Interviewer: The target is an ApaG domain from an unclassified Verrucomicrobiota bacterium: MPQKPQLLPGFTATLDRLVYDPERGAHLEKPHLFIYFITIHNKSDQALTVKGRKWVVREANGEVMILEGEGVVGSFPHLKPGEKFSYNSCHTTHGAAIAEGSYLGLTDLGEAVIAPIHSFELVPE

The starting design is a 79-residue minibinder: MLRIKIELIKGKFRIRIYKDDGKLLFSASRPYSFEEAVKLLKKLKKEIGNKNLKSAVISAMYKMMLNYGFSNVKATLII

Here is the predicted structure of the unmutated complex.
């Protein structure tokens, strides 16, 4: 029963806040550190569990990072209709980049669903 | 251009490096701690000659450990 995850109206993710912190990044291999705050919303009529996430970060220099991880920051949130889950994370870059992300869910009925997040820029100031 | 596959499983990293035509340039014989992998990458940067190899892989490993250290995670880098 493997199948492509489907969009589920009301299962969405939003970027709440993006913070550029060059002082924390100064000691890293890539100096431009960005902290992003995300909320995953379940405004659908179905309960679901967030199973994982996929991120693609494309730097202006042509580098691409594709990251695929189980869960969200160490958990598998179970979201009833109307519930949400918020978290933050960070990413570092050599320069300007564009981030795209999505969250994989599984409804209690066993349907694979996906919530893309609107792409956003990582721009050092 | 290189394609690099990194897996974090039980706190250790497995690293494989390919050319863009699919040729395998390096495959880790065992899982590496973060510190062991840093030493390995210093050597591989010189041997393979890609200036961004070390920075890209270390940045990915750092993110994988900080945000996924008790979950399985994989990364693909194109550099």
């Amino acid at each position: 029963m493997p199948q492509k995850p489907q969009l589920l109206p009301g299962f969405t993710a939003t970027l709440d806040r993006l913070v550029y912190d060059p002082e924390r990044g100064a000691h890293l291999e890539k100096p431009h550190l960005f902290i992003y705050f995300i909320t995953i919303h379940n405004k659908s009529d179905q309960a679901l569990t967030v199973k994982g996430r996929k991120w693609v970060v494309r730097e202006a220099n042509g580098e691409v990072m594709i990251l695929e991880g189980e869960g969200v920051v160490g958990s598998f949130p179970h979201l009833k209709p109307g519930e949400k889950f918020s978290y933050n994370s960070c990413h570092t870059t050599h320069g300007a980049a564009i981030a795209e992300g999505s969250y994989l869910g599984l409804t209690d009925l066993g349907e694979a669903v996906i919530a893309p997040i609107h792409s956003f820029e990582l721009v050092p100031e | 251009m290189l394609r690099i596959k990194i897996e974090l499983i039980k706190g250790k990293f497995r690293i494989r490096i390919y050319k863009d035509d699919g040729k395998l340039l390096f495959s880790a014989s065992r899982p590496y701690s973060f510190e062991e992998a840093v030493k390995l990458l210093k050597k591989l940067k010189k041997e393979i000659g890609n200036k961004n190899l070390k920075s890209a892989v270390i940045s990915a490993m750092y993110k994988m450990m900080l945000n996924y250290g008790f979950s399985n995670v994989k990364a693909t880098l194109i550099i």

Where do they meet?

Designer: The binder's fourth strand and the preceding loop pair, backbone to backbone, with target Val64, Ile66, Glu68 and Glu70. Its second helix reaches target Glu29, Lys30, Tyr36, Leu67, Cys90, His91 and His94. Every structure and effect on binding here is computed by a predictive model, not measured.

Interviewer: What happens with Lys74Glu, at a binder strand residue that forms a salt bridge with target Glu68?

Designer: Predicted affinity falls. The backbone hydrogen bond survives, but two negative charges now sit close together and probably repel. The start remains the running best.

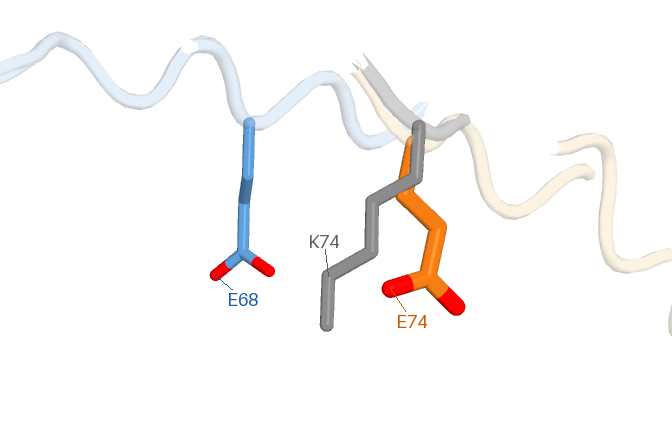
Lys74Glu beside target Glu68, with the old side chain gray, the new one orange and target residues blue. Throughout, dashed lines are the polar contacts of just the one model drawn; the text counts only contacts that most of the models share.

Interviewer: Next door, Ala75 only grazes target Ile66 and Leu67. What about Ala75Gly?

Designer: It is inferior by the score. Glycine also makes little contact, and the binder helix loses its interactions with target Glu29 and His94. Glycine's flexibility may unsettle the strand.

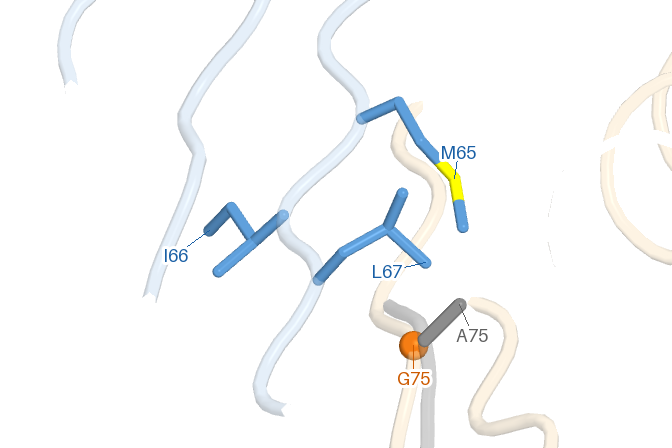
Ala75Gly with target Met65, Ile66 and Leu67.

Interviewer: Leu77 rests on target Met65, while Ile78 pairs with and packs against target Val64. How do Leu77Asp and Ile78Leu fare together?

Designer: They bring a large predicted loss, and the binder cannot be placed reliably. A charge against methionine could be costly, as could losing isoleucine's strand-favoring branch, but the mutations aren't separated.

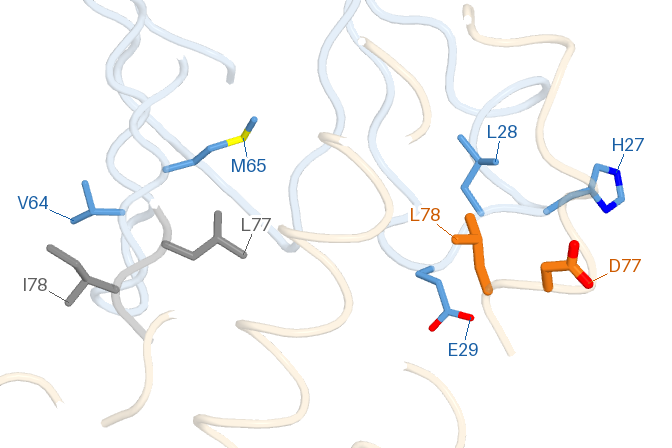
Leu77Asp and Ile78Leu overlaid on the earlier pose, with target residues including Val64 and Met65.

Interviewer: In the binder loop, Ser71 brushes target Glu70, and Asn72 bonds to its backbone. What do Ser71Leu and Asn72Pro do?

Designer: Predicted affinity rises, and both carry forward in the new running best. Leu71 lies against target Glu70, Gly74 and Phe76, though binder Phe70 leaves Gly74. Pro72 keeps the backbone bond and adds packing with Glu70. Leucine plausibly covers nonpolar surface while proline stiffens the loop, but neither can be credited alone.

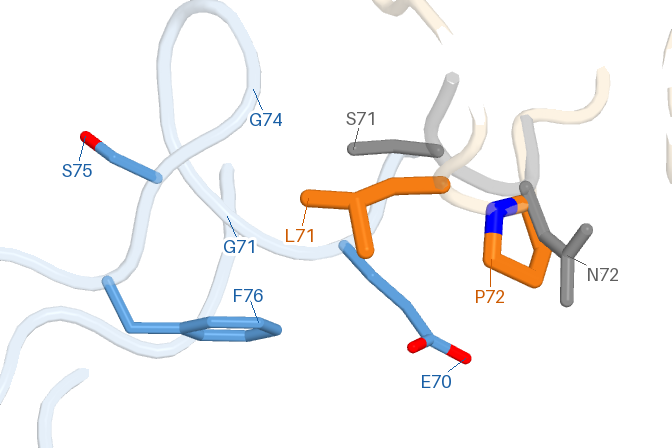
Ser71Leu and Asn72Pro with target residues including Glu70, Gly74 and Phe76.

Interviewer: On that design, what about Leu77Phe and Ile78Pro, at the residues touching target Met65 and Val64?

Designer: The pair is expected to reduce affinity sharply, and no trustworthy complex emerges. Proline lacks the amide hydrogen used in strand pairing, which may matter here; phenylalanine's bulk could also contribute.

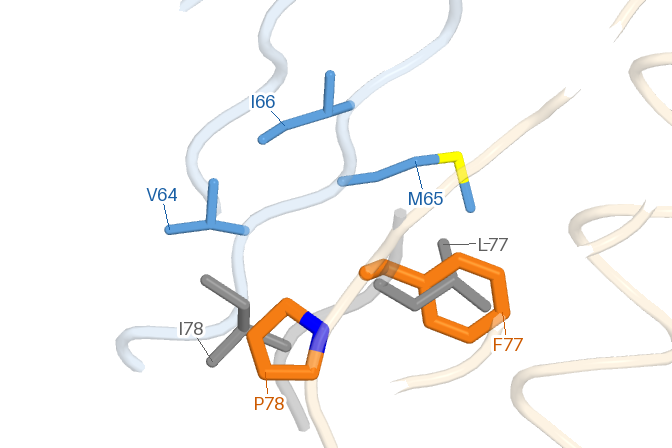
Leu77Phe and Ile78Pro with target Val64, Met65 and Ile66.

Interviewer: On the binder helix, Ala56 skims target Lys30 and Glu63, and Leu66 skims target Cys90. What comes of Ala56Lys with Leu66Tyr?

Designer: A predicted loss. Lys56 forms a salt bridge with target Glu63, and Tyr66 meets target Ser89 and Cys90. However, binder Lys54 loses its bridge to target Glu29, and binder Lys63 its hydrogen bonds to target Tyr36 and Cys90. The new contacts may not repay that cost.

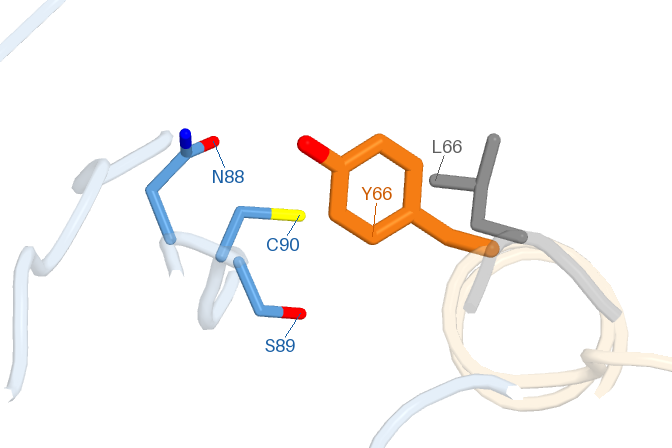
Leu66Tyr with target Asn88, Ser89 and Cys90.

Interviewer: Thr76 shares a backbone hydrogen bond with target Ile66. How does Thr76Trp compare?

Designer: It is far inferior by the score. Tryptophan keeps the bond and leans on Ile66, while binder Lys63 comes away from target Met65. These contacts don't explain so large a drop.

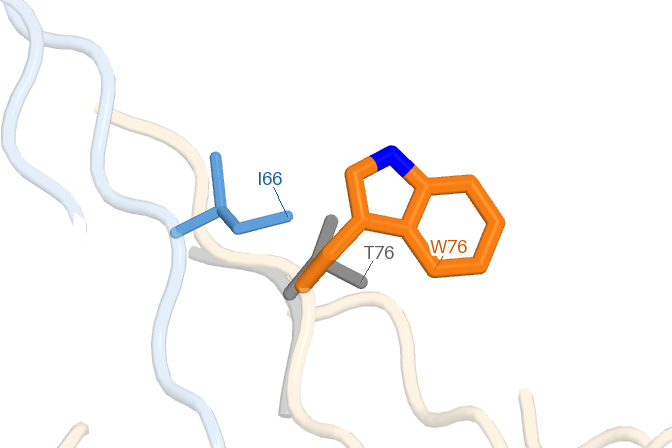
Thr76Trp beside target Ile66.

Interviewer: Suppose Ala56Val, near target Lys30 and Glu63, accompanies Lys74Glu, at the bridge to target Glu68?

Designer: Predicted affinity falls steeply. Val56 makes only glancing contact, Glu74 retains just the backbone bond, and binder Lys63 loses its bond to target Tyr36. The charge reversal probably contributes, since it was unfavorable alone.

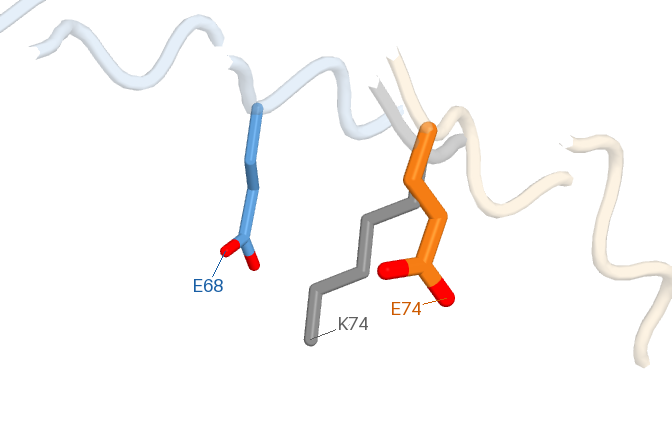
Lys74Glu beside target Glu68.

Interviewer: Binder Met64 hardly reaches target Leu67, and Leu71 covers target Glu70, Gly74 and Phe76. What about Met64Phe with Leu71Asn?

Designer: That design is inferior to the running best by the score. Phe64 does pack against Leu67, but Asn71 only brushes the patch leucine covered. This fits a preference for a nonpolar residue at 71, without isolating it.

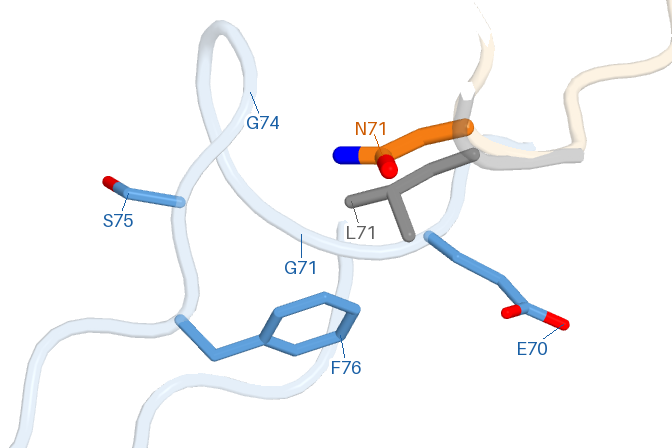
Leu71Asn with target residues including Glu70, Gly74 and Phe76.

Interviewer: Binder Tyr68 lies against target Arg53 and Leu67, hydrogen-bonding to the arginine, and Val73 sits on target Leu67 and Gly69. What follows from Tyr68Trp and Val73Leu?

Designer: They are expected to reduce affinity. Trp68 finds no lasting contact, and Leu73 touches the target only lightly. Perhaps the larger side chains don't fit this corner.

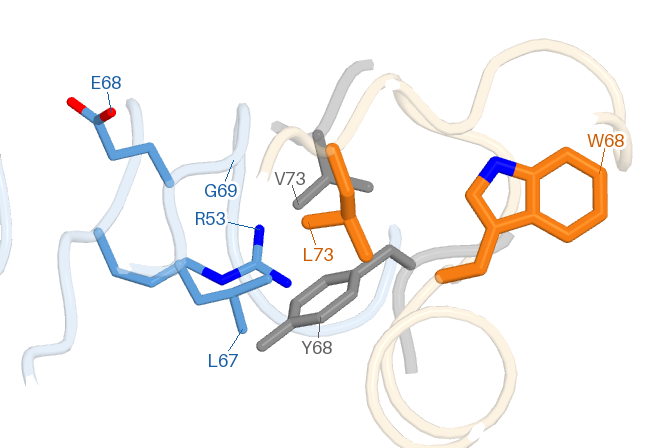
Tyr68Trp and Val73Leu with target Arg53, Leu67, Glu68 and Gly69.

Interviewer: Ser59 contacts target Lys30, and Thr76 pairs with target Ile66. How about Ser59Asn and Thr76Arg?

Designer: The predicted loss is large, and the binder's position becomes uncertain. Threonine favors strands, so replacing it may weaken the pairing, though Asn59 could share the blame.

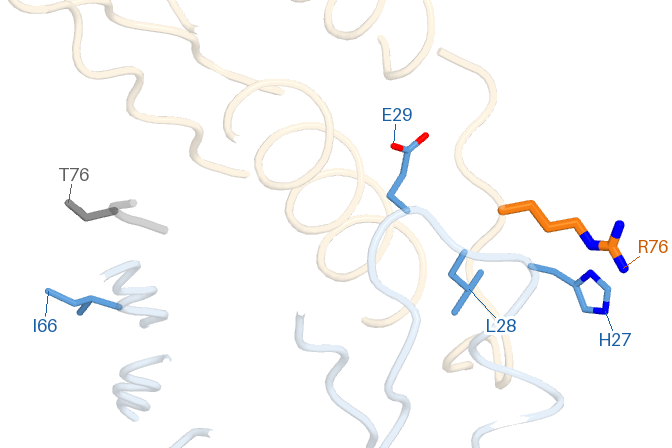
Thr76Arg overlaid on the earlier pose, with target His27, Leu28, Glu29 and Ile66.

Interviewer: What does Val73Thr do, where valine meets target Leu67 and Gly69?

Designer: Predicted affinity falls a long way, leaving no dependable arrangement to inspect. Threonine has nearly valine's shape but swaps a methyl for a hydroxyl, which suggests this spot needs to be nonpolar.

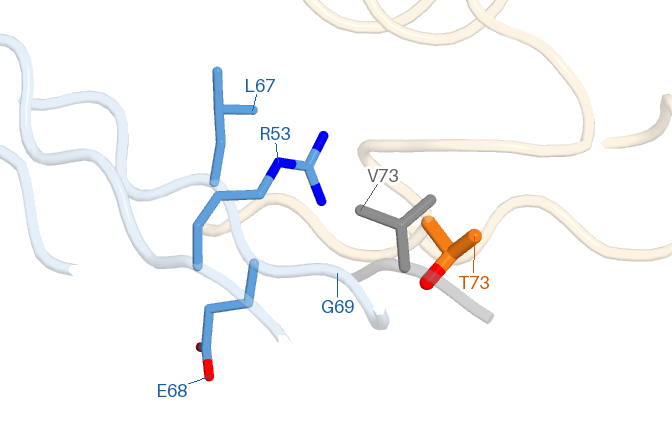
Val73Thr with target Arg53, Leu67, Glu68 and Gly69.

Interviewer: Ile78 meets target Val64 through both backbone and side chain. And Ile78Asn?

Designer: By the score, it is far inferior. The backbone bond stays but the packing goes, so strand pairing alone seems insufficient without a hydrophobic partner for Val64.

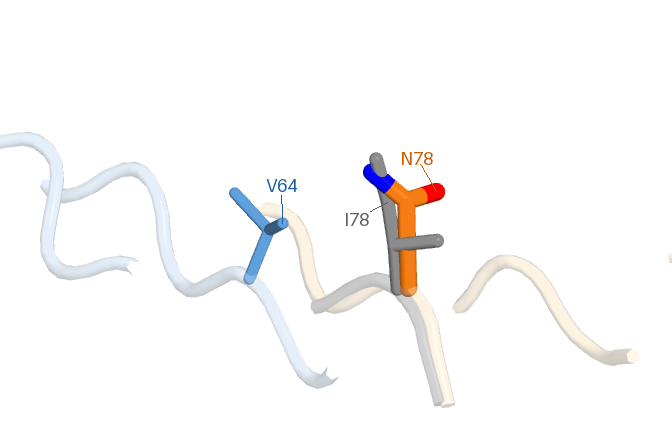
Ile78Asn beside target Val64.

Interviewer: What about Tyr68Phe, at the contact with target Arg53 and Leu67, plus Thr76Ile, opposite target Ile66?

Designer: Another large predicted loss, with the binder's placement unresolved. Each mutation removes a hydroxyl, and either could be responsible. Isoleucine also favors strands, so that property alone wouldn't explain a preference for Thr76.

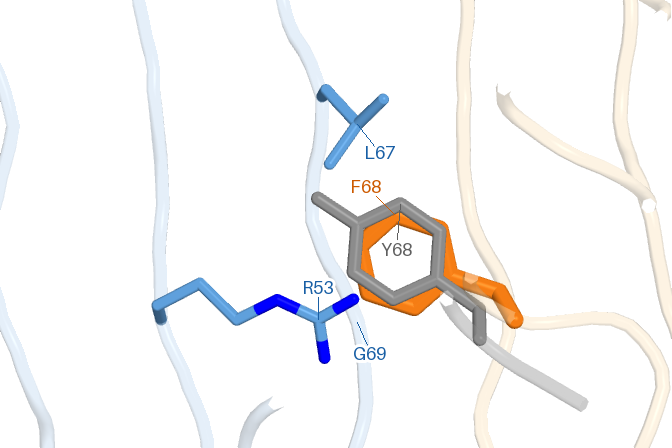
Tyr68Phe overlaid on the earlier pose, with target Arg53, Leu67 and Gly69.

Interviewer: And Tyr68Ser alone, replacing the ring that lies on target Arg53 and Leu67?

Designer: That is a predicted gain, and it becomes the running best. Ser68 just grazes target Arg53 and Gly74, while binder Leu66 now packs against target Cys90. A smaller residue may let the helix settle better, outweighing tyrosine's lost contacts.

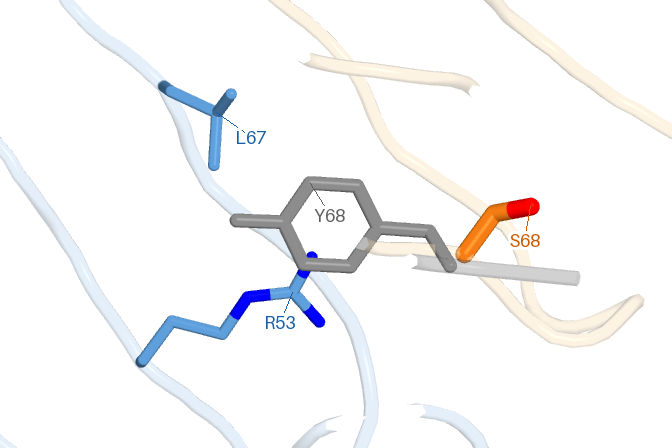
Tyr68Ser with target Arg53 and Leu67.

Interviewer: Lys19, on the binder's second strand, has no persistent target contact, and Val73 still touches target Leu67 and Gly69. How do Lys19Asp and Val73Ile fare?

Designer: Predicted affinity falls. Asp19 stays out of contact and Ile73 keeps valine's partners, but the helix, despite some new contacts, loses its bonds to target Glu29, Tyr36 and His94. The extra carbon may nudge the binder, though an indirect effect of Asp19 is possible.

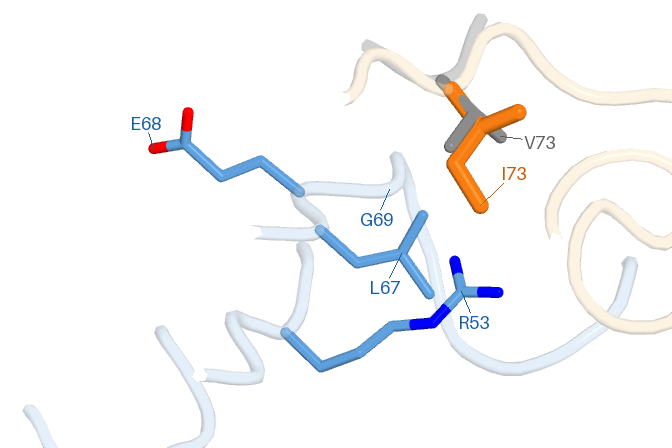
Val73Ile with target Arg53, Leu67, Glu68 and Gly69.

Interviewer: Which design is best overall?

Designer: The one carrying Tyr68Ser, Ser71Leu and Asn72Pro. It is far superior to the start by the score, and its interface is confidently predicted: MLRIKIELIKGKFRIRIYKDDGKLLFSASRPYSFEEAVKLLKKLKKEIGNKNLKSAVISAMYKMMLNSGFLPVKATLII

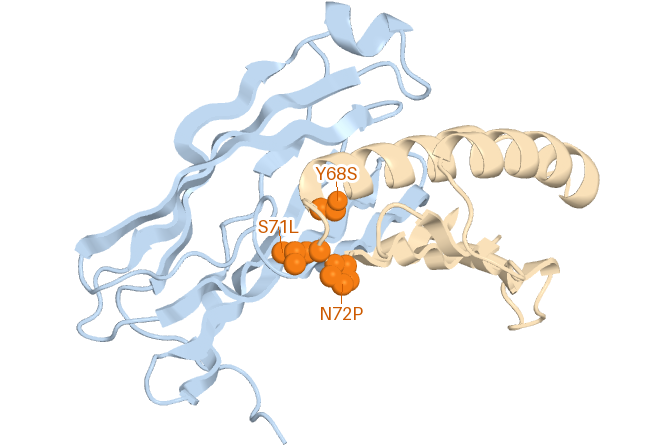
The final complex, with the target pale blue, the binder pale orange and side chains that differ from the start as orange spheres.

Interviewer: So what does this target want from a binder?

Designer: The predictions favor a strand paired along target Val64 to Glu70, with side chains suited to each neighbor. That means a compact, nonpolar valine at binder position 73 against target Leu67 and Gly69, a positive lysine at 74 facing target Glu68, and a hydrophobic isoleucine at 78 on target Val64. Alanine is preferred to glycine at 75, and no design replacing Thr76 or Leu77 comes out ahead.

In the binder loop, they favor Leu71 and Pro72 together, covering target Glu70, Gly74 and Phe76. On the helix, they favor a small serine at 68, and appear to reward keeping the polar links from Lys54, Ser55 and Lys63 to target Glu29, His94 and Tyr36, respectively.

They disfavor an acid facing target Glu68, polar residues at binder positions 73 and 78, and tryptophan at 76. Extra contact is no guarantee of predicted affinity: several bulkier designs add packing and still fall behind.